# Editing a nanobody against a bacterial DUF2188 protein

The target was a bacterial DUF2188 domain-containing protein: MANYHVTQKKGQDGWNVQKEGGKKASAVASTQKQAEQLAKQFSSNNGGGEVRIHRPNGGPIRDSDTVKPGNDPKSIKDTKY

The starting binder was a 122-residue nanobody: QVQLQESGGGLVQPGGSLRLSCSASGSISGFEYLGWYRQALGKQRELVANIDSDGGTAYIDSVKGRFTISRDNAKNMVYLQMNSLKPEDTAVYFCNAERQLSSSGYDAEDYWGQGTQVTVSS

A model of the two together, with the target as the first chain:
Amino acid sequence: MANYHVTQKKGQDGWNVQKEGGKKASAVASTQKQAEQLAKQFSSNNGGGEVRIHRPNGGPIRDSDTVKPGNDPKSIKDTKY
Amino acid sequence: QVQLQESGGGLVQPGGSLRLSCSASGSISGFEYLGWYRQALGKQRELVANIDSDGGTAYIDSVKGRFTISRDNAKNMVYLQMNSLKPEDTAVYFCNAERQLSSSGYDAEDYWGQGTQVTVSS
Repeated sequence: MANYHVTQKKGQDGWNVQKEGGKKASAVASTQKQAEQLAKQFSSNNGGGEVRIHRPNGGPIRDSDTVKPGNDPKSIKDTKY
Repeated sequence: QVQLQESGGGLVQPGGSLRLSCSASGSISGFEYLGWYRQALGKQRELVANIDSDGGTAYIDSVKGRFTISRDNAKNMVYLQMNSLKPEDTAVYFCNAERQLSSSGYDAEDYWGQGTQVTVSS
């Protein structure tokens, strides 16, 4: 199970993607939309779990999305090659 | 159908710079995300950087501040400027384009280049 948080610290222009319990961000995005997409990708690749979305500027959790487990990082689809 | 072709890889010493280019055979304006991924020997392919249709960017922590992704929709090009290269950046780098097929985001098409080798060795 891999839960990720999408956060924006006070005074930060960007958004952090951080594994629950981790000390460092896994990624930093300039928009919340990109941070959410990356958090879902990371969670799916690590056994699935919850993506917890926080209010801006250091705010509390406002939403949570359930992510199903995936088998591989962003796969190559046969019809696209 | 879009074809992606990477260029600009090579051998470089630590601390050096490379600029990767990705040429698309068609318009990239319809893709929600364009990005660079890399795969080191014996490891799974991982995200490096992403850029969306509005110009928003994202980077994994290990490359933030050293790498810059950009796009040129008029030329159908995606770039990755890599500065302050380290041996751990050694990998095959792949260009990726993602087109969403529905507003829900569940239906997406991914297009991949064949990759370009980046080797950082002392």

The site spanned a target strand around Val28, a helix running through Gln34, Gln37 and Gln41, and a loop bearing Lys74. The nanobody's CDR2 paired with the strand, CDR1 and framework residues met the helix, and CDR3 surrounded the lysine. Numbering is sequential along each chain and follows no antibody scheme.

All structures and binding changes here were computed, not measured, and reflect how a prediction judged each variant's interface. Each round edited the best design so far, called the parent.

## CDR3 and its neighbours

In round 1, p.Ser104Arg/p.Asp110Asn seemed highly favorable to predicted binding. Binder Ser104 had no stable partner, whereas arginine formed salt bridges with target Asp63 and Asp65 and hydrogen-bonded to the target's Ser64 backbone. Binder position 110 traded its salt bridge with target Lys74 for a hydrogen bond, and the pose shifted. A positive side chain suits that acidic patch, though neither edit was tested alone. Both were carried forward.

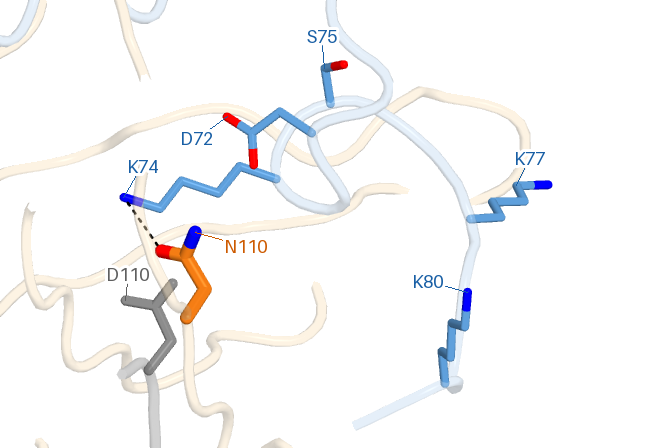
The p.Asp110Asn edit near target Lys74, with the old side chain gray, the new one orange and target residues blue. Only one of the repeated predictions is pictured each time, with dashes for its possible hydrogen bonds; some don't hold up in repeat predictions, and the text doesn't count them.

As for round 2's p.Ala58Asp/p.Glu98Gln/p.Gln100Arg, the binder ended up with far worse predicted binding. No reliable pose emerged. In the parent, binder Ala58 had nestled against target Ala29 and Gln34, Glu98 had bonded to target Gln37 and Lys74, and Gln100 had only grazed that glutamine. Forcing a charge into the alanine's niche may have contributed.

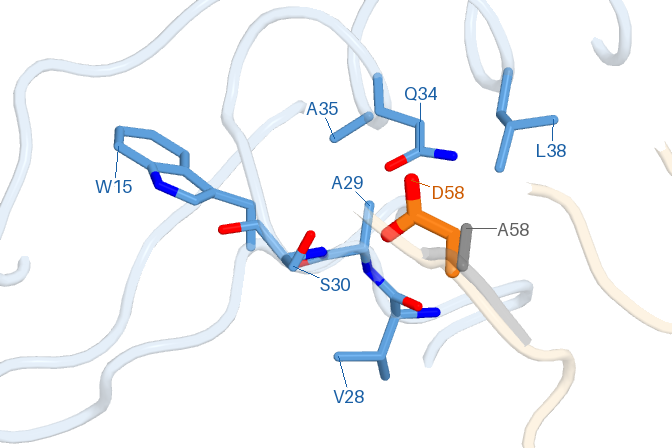
The p.Ala58Asp edit laid onto the parent's pose, near target Ala29, Gln34 and Leu38.

According to the prediction, round 3's p.Asn96Phe/p.Gly105Leu/p.Asn110Ile made the binder much worse at holding the target. Its placement became uncertain. Both binder asparagines had hydrogen-bonded to target Lys74, which hydrophobic side chains cannot do, and binder Gly105 had offered its backbone to target Asp65.

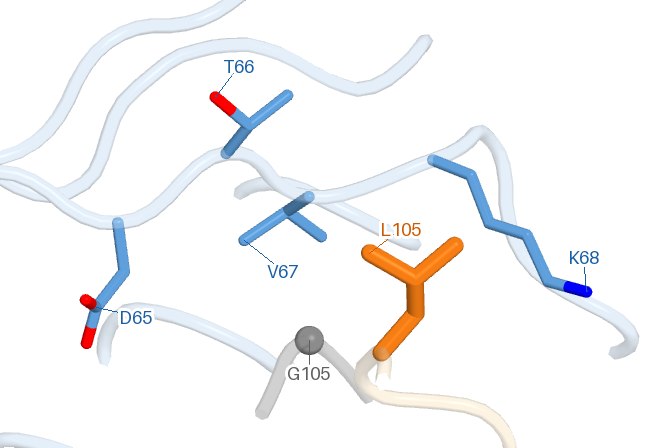
The p.Gly105Leu edit beside target Asp65, Thr66 and Val67.

## Along the target's helix and strand

Against the target, round 4's p.Asp52Ala form was predicted to perform better than the parent. Binder Asp52, in CDR2, had only brushed target Thr31 and Gln34, and alanine still brushed Gln34. No new contact explained the gain, although shedding a charge that had no partner may have helped. This became the parent.

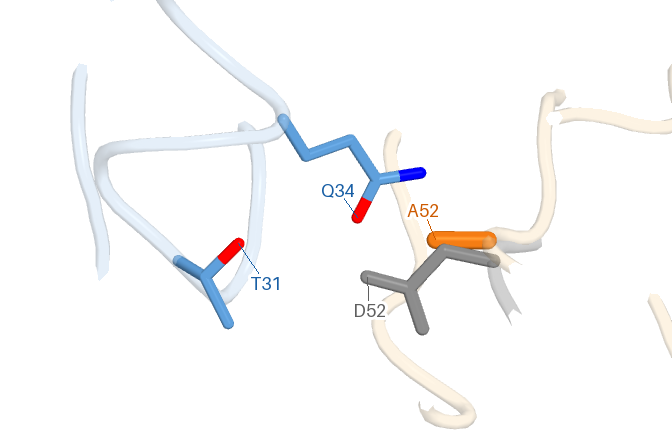
The p.Asp52Ala edit next to target Thr31 and Gln34.

In round 5, p.Glu98Met appeared unfavorable to modelled binding. The binder's glutamate had made a hydrogen bond to target Gln37 and a salt bridge to target Lys74. Methionine merely rested against Gln37, suggesting that this polar spot rewarded bonding more than nonpolar bulk.

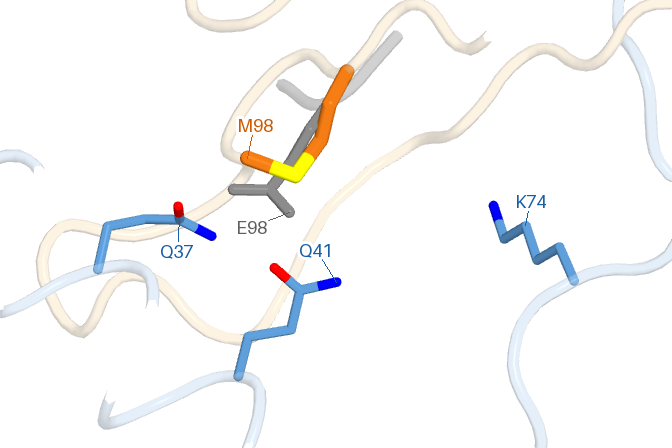
The p.Glu98Met edit among target Gln37, Gln41 and Lys74.

With p.Tyr33Phe/p.Tyr59Arg/p.Tyr106Asn in round 6, the binder was expected to bind far worse. Binder Phe33 still lay against target Gln34 and Gln37, and binder Arg59 kept the backbone pairing with target Val28. The clearest change was in CDR3, where Tyr106 had covered target Lys40, Gln41 and Ser44. The smaller asparagine found no lasting contact, and nearby backbone bonds disappeared.

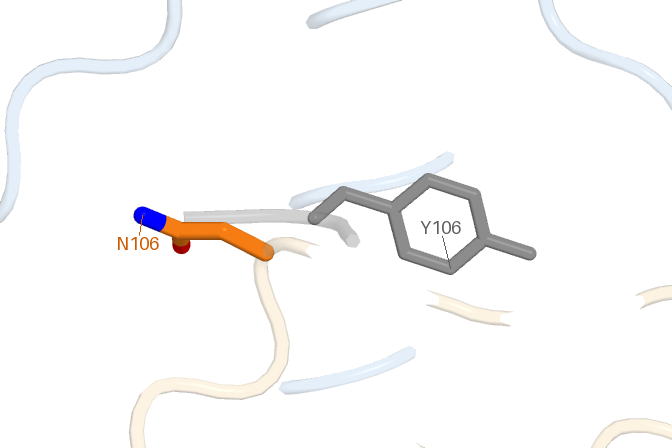
The p.Tyr106Asn edit, with the old binder laid onto the new pose and no target residue close enough to draw.

The prediction for round 7 was that p.Gly56Leu/p.Tyr106Phe left the binder much less able to hold the target. There was no trustworthy pose to inspect. Binder Gly56 had bonded through its backbone to target Gln34, and leucine may have strained that part of CDR2. The loss of binder Tyr106's hydroxyl could not be judged separately.

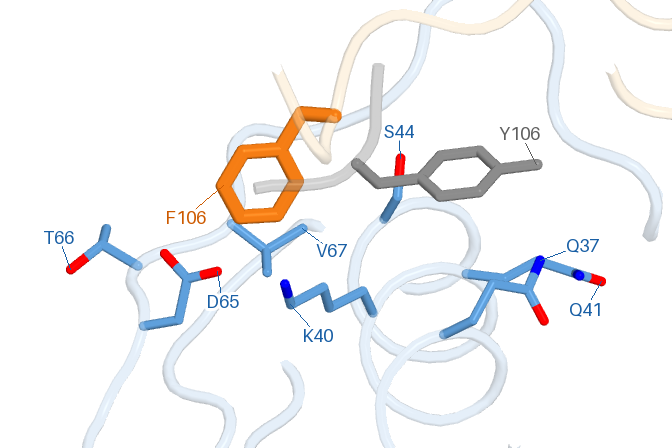
The p.Tyr106Phe edit laid onto the parent's pose, by target Lys40, Gln41 and Ser44.

Round 8's p.Tyr59Phe form performed on a par with the parent in the prediction. Binder position 59 paired with target Val28 through backbone atoms before and after, so the hydroxyl was apparently dispensable. The parent stayed unchanged.

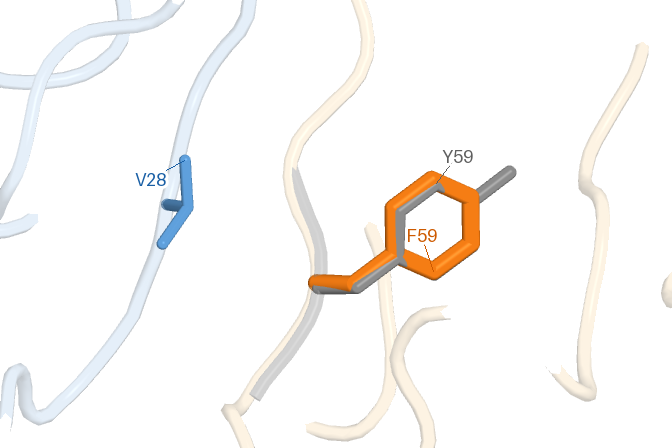
The p.Tyr59Phe edit beside target Val28.

In round 9, p.Tyr33Pro seemed strongly unfavorable to computed binding. The binder's CDR1 tyrosine had lain across target Gln34 and Gln37, while proline kept no steady hold on either. Bonds from binder Asn50, Glu98 and Ser103 to the helix also vanished. Proline removes the broad ring and restricts the backbone, and either could have unsettled the interface.

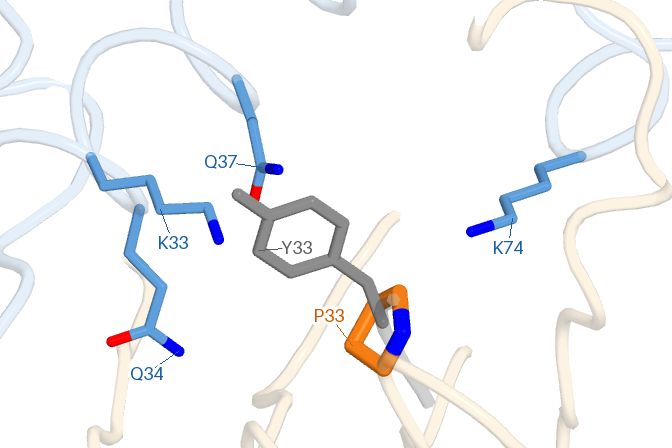
The p.Tyr33Pro edit near target Lys33, Gln34 and Gln37.

As for p.Ala58Ser in round 10, predicted binding ended up far worse. Binder Ala58 had fitted against target Ala29 and Gln34, and with serine the complex could not be placed reliably. The edit added just one hydroxyl, which suggested a niche with little tolerance for extra size or polarity.

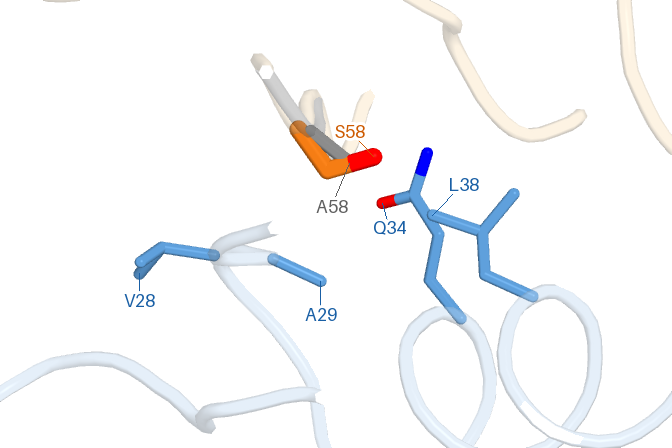
The p.Ala58Ser edit laid onto the parent's pose, among target Val28, Ala29, Gln34 and Leu38.

According to the prediction, round 11's p.Tyr33Phe/p.Tyr59Lys/p.Asn96Phe greatly weakened the binder's hold. The edits touched the binder's ring on the helix, its pairing with target Val28 and its hydrogen bond to target Lys74, respectively. Without a credible pose, the contacts could not show which mattered.

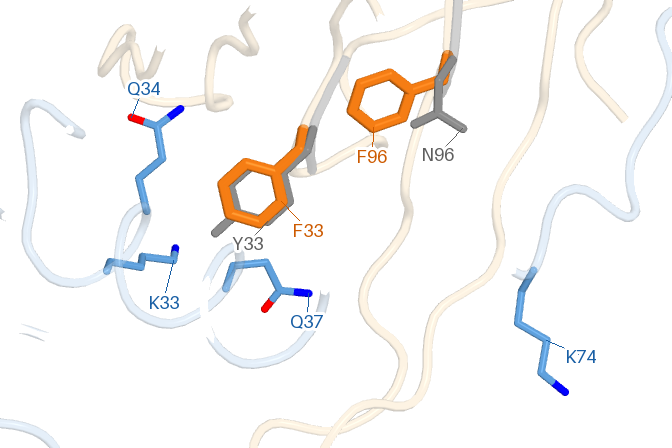
The p.Tyr33Phe and p.Asn96Phe edits with target Gln34, Gln37 and Lys74.

## The CDR3 tip and its flanks

Against the target, round 12's p.Tyr106Arg/p.Asn110Glu form was modelled as far worse than the parent. Binder Glu110 turned the hydrogen bond with target Lys74 into a salt bridge, but binder Arg106 lost the tyrosine's seat on the helix. Repulsion from target Lys40 was a possible cause, and other helix contacts went too.

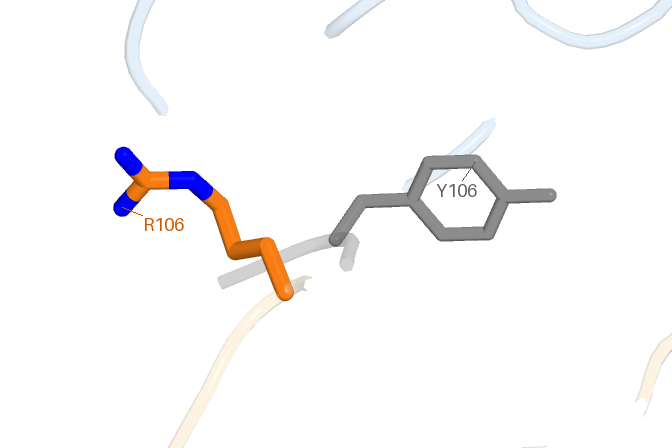
The p.Tyr106Arg edit, with the old binder laid onto the new pose and no target residue within drawing range.

In round 13, p.Gly105Ala/p.Tyr106Trp appeared unfavorable to predicted binding. Binder position 105 lost its backbone bond to target Asp65 and only skimmed Lys40. The tryptophan left the tyrosine's place on the helix and grazed target Val67. The loop tip may have lacked room for the added bulk.

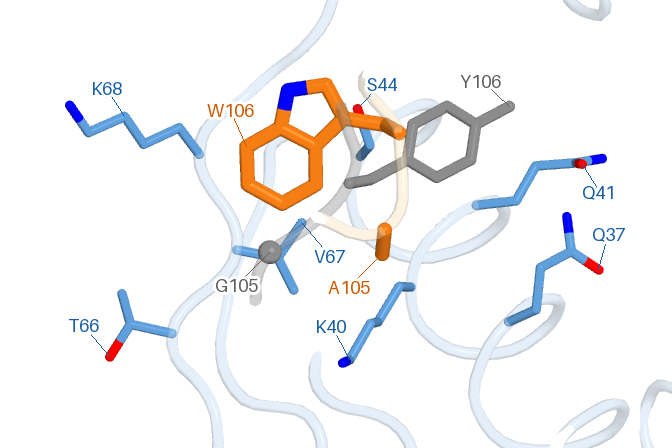
The p.Gly105Ala and p.Tyr106Trp edits near target Lys40, Gln41, Ser44 and Val67.

With p.Phe31Tyr/p.Tyr59Phe/p.Tyr111Arg in round 14, the binder ended up binding better in the prediction. Binder position 31 stayed clear of the target, Phe59 kept its pairing with target Val28, and the formerly unengaged position 111 just reached target Thr79. Elsewhere, binder Arg45 regained contact with target Lys74, and binder Asp61 with the target's Ser26 backbone. The edited residues' own contacts explained little, and p.Tyr59Phe alone had been neutral. All three edits were carried forward.

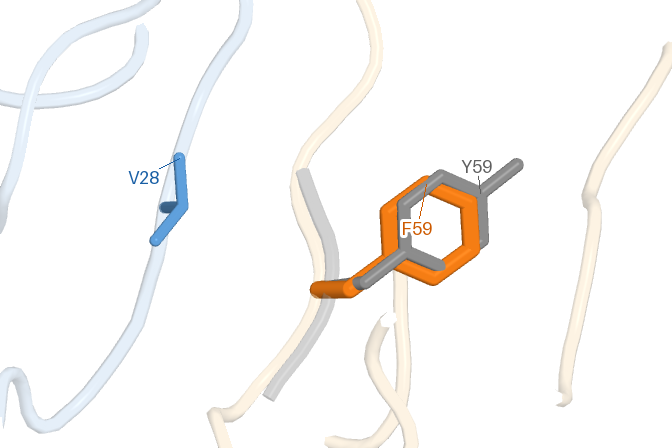
The p.Tyr59Phe edit alongside target Val28.

Round 15's p.Glu32Asp/p.Ser103Asp/p.Tyr106Leu was predicted to make the binder worse at holding the target. The shorter acid at binder position 32 lost the salt bridge to target Lys33, and binder position 103 lost its backbone bond to target Lys40. Leucine still covered target Lys40 and Gln41 but missed Ser44. Any of these losses could have contributed.

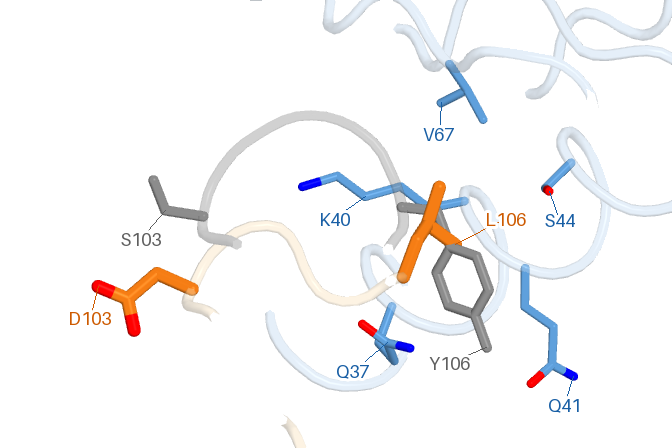
The p.Ser103Asp and p.Tyr106Leu edits by target Lys40, Gln41 and Ser44.

Round 16's p.Ala108Thr form fell below the parent in computed binding. Binder Ala108 had made no regular contact, and threonine scarcely reached target Gln37. CDR3 gained backbone bonds to the helix, but binder Gly105 let go of target Asp65 and binder Tyr106 left target Gln41. The branched side chain may have reshaped the loop.

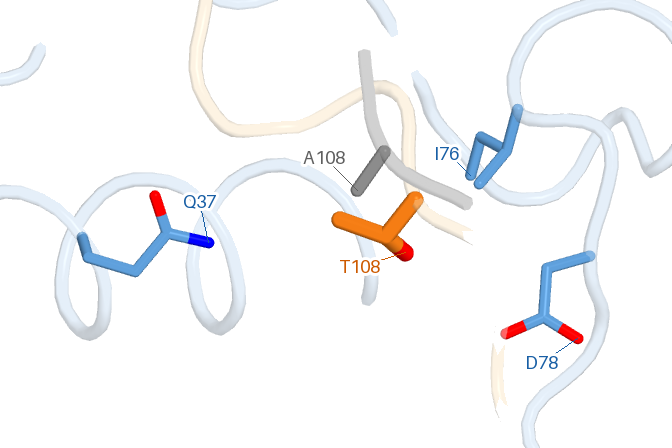
The p.Ala108Thr edit near target Gln37, Ile76 and Asp78.

## Around target Gln34 and Gln37

In round 17, p.Asn50Asp/p.Phe59Leu/p.Asn110Gln seemed very unfavorable to predicted binding. No dependable pose was found. Binder Asn50 had hydrogen-bonded to target Gln34, Phe59 had paired with target Val28, and Asn110 by now only brushed target Ile76. Aspartate lacks asparagine's side-chain donor, one possible but untested explanation.

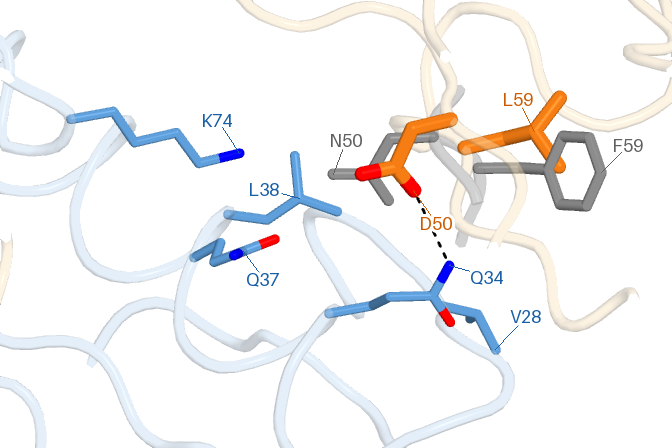
The p.Asn50Asp and p.Phe59Leu edits with target Val28, Gln34 and Gln37.

As for round 18's p.Glu98Met/p.Ala108Thr, the binder was expected to bind worse. Binder Glu98 had hydrogen-bonded to target Gln37 and Gln41 in this parent, and methionine made only glancing contact with them. Binder Thr108 found no partner, and the pose moved. Each edit had also lowered predicted binding alone.

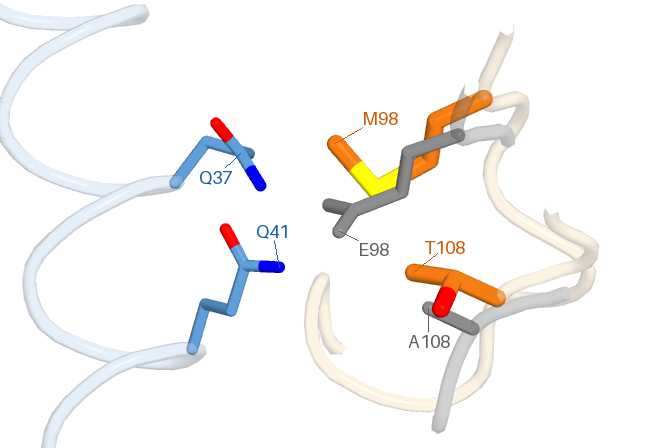
The p.Glu98Met and p.Ala108Thr edits near target Gln37 and Gln41.

According to the prediction, p.Ala58Ser in round 19 made the binder far worse at holding the target. This time the serine could be placed: it kept the contacts with target Ala29 and Gln34, reached Leu38 and hydrogen-bonded to Gln34. However, binder Asn50 lost a bond to that glutamine, and binder Glu98 lost its bond to target Gln41. The hydroxyl may have disrupted more than it added.

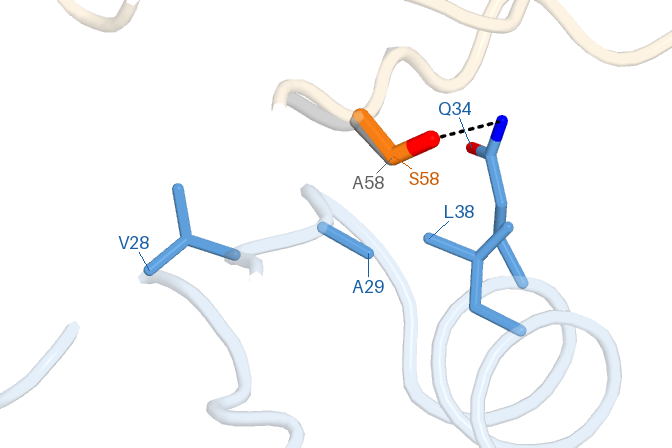
The p.Ala58Ser edit among target Val28, Ala29, Gln34 and Leu38.

## What this target wants

The best design came from round 14 and carried p.Phe31Tyr/p.Asp52Ala/p.Tyr59Phe/p.Ser104Arg/p.Asp110Asn/p.Tyr111Arg. It had a confidently modelled interface and was predicted to bind far better than the start.

Its sequence was: QVQLQESGGGLVQPGGSLRLSCSASGSISGYEYLGWYRQALGKQRELVANIASDGGTAFIDSVKGRFTISRDNAKNMVYLQMNSLKPEDTAVYFCNAERQLSSRGYDAENRWGQGTQVTVSS

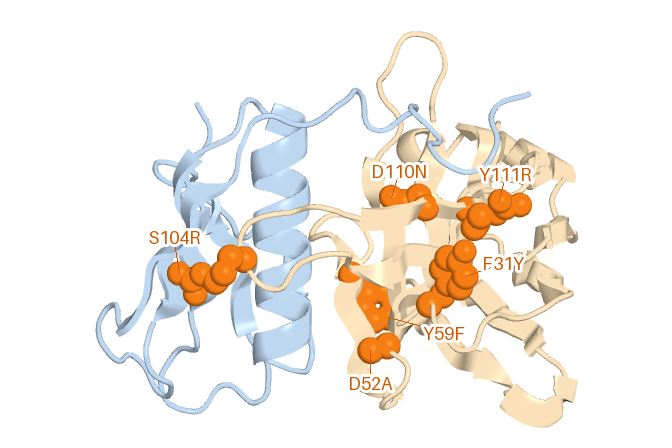
The final complex, with the target pale blue, the binder pale orange and side chains that differ from the start as orange spheres.

Along the target's strand, the predictions favored backbone pairing from binder Thr57, position 59 and Asp61. Tyrosine or phenylalanine served at binder position 59, while position 58 needed to stay small and nonpolar. Alanine was preferred to aspartate at binder position 52.

On the helix, they favored a ring at binder position 33 and a polar partner for the target's glutamines at position 98, as glutamate provided. Binder Glu32, Asn50 and Tyr106 also carried contacts there. Every variant replacing Tyr106 fared worse, though each included other edits. For target Asp63 and Asp65, the favored design supplied a long, positive Arg104 beside a flexible Gly105, and it needed no salt bridge to target Lys74.

The clearest things to avoid in the binder, going by the predictions, were proline at 33, serine at 58, methionine at 98 and threonine at 108.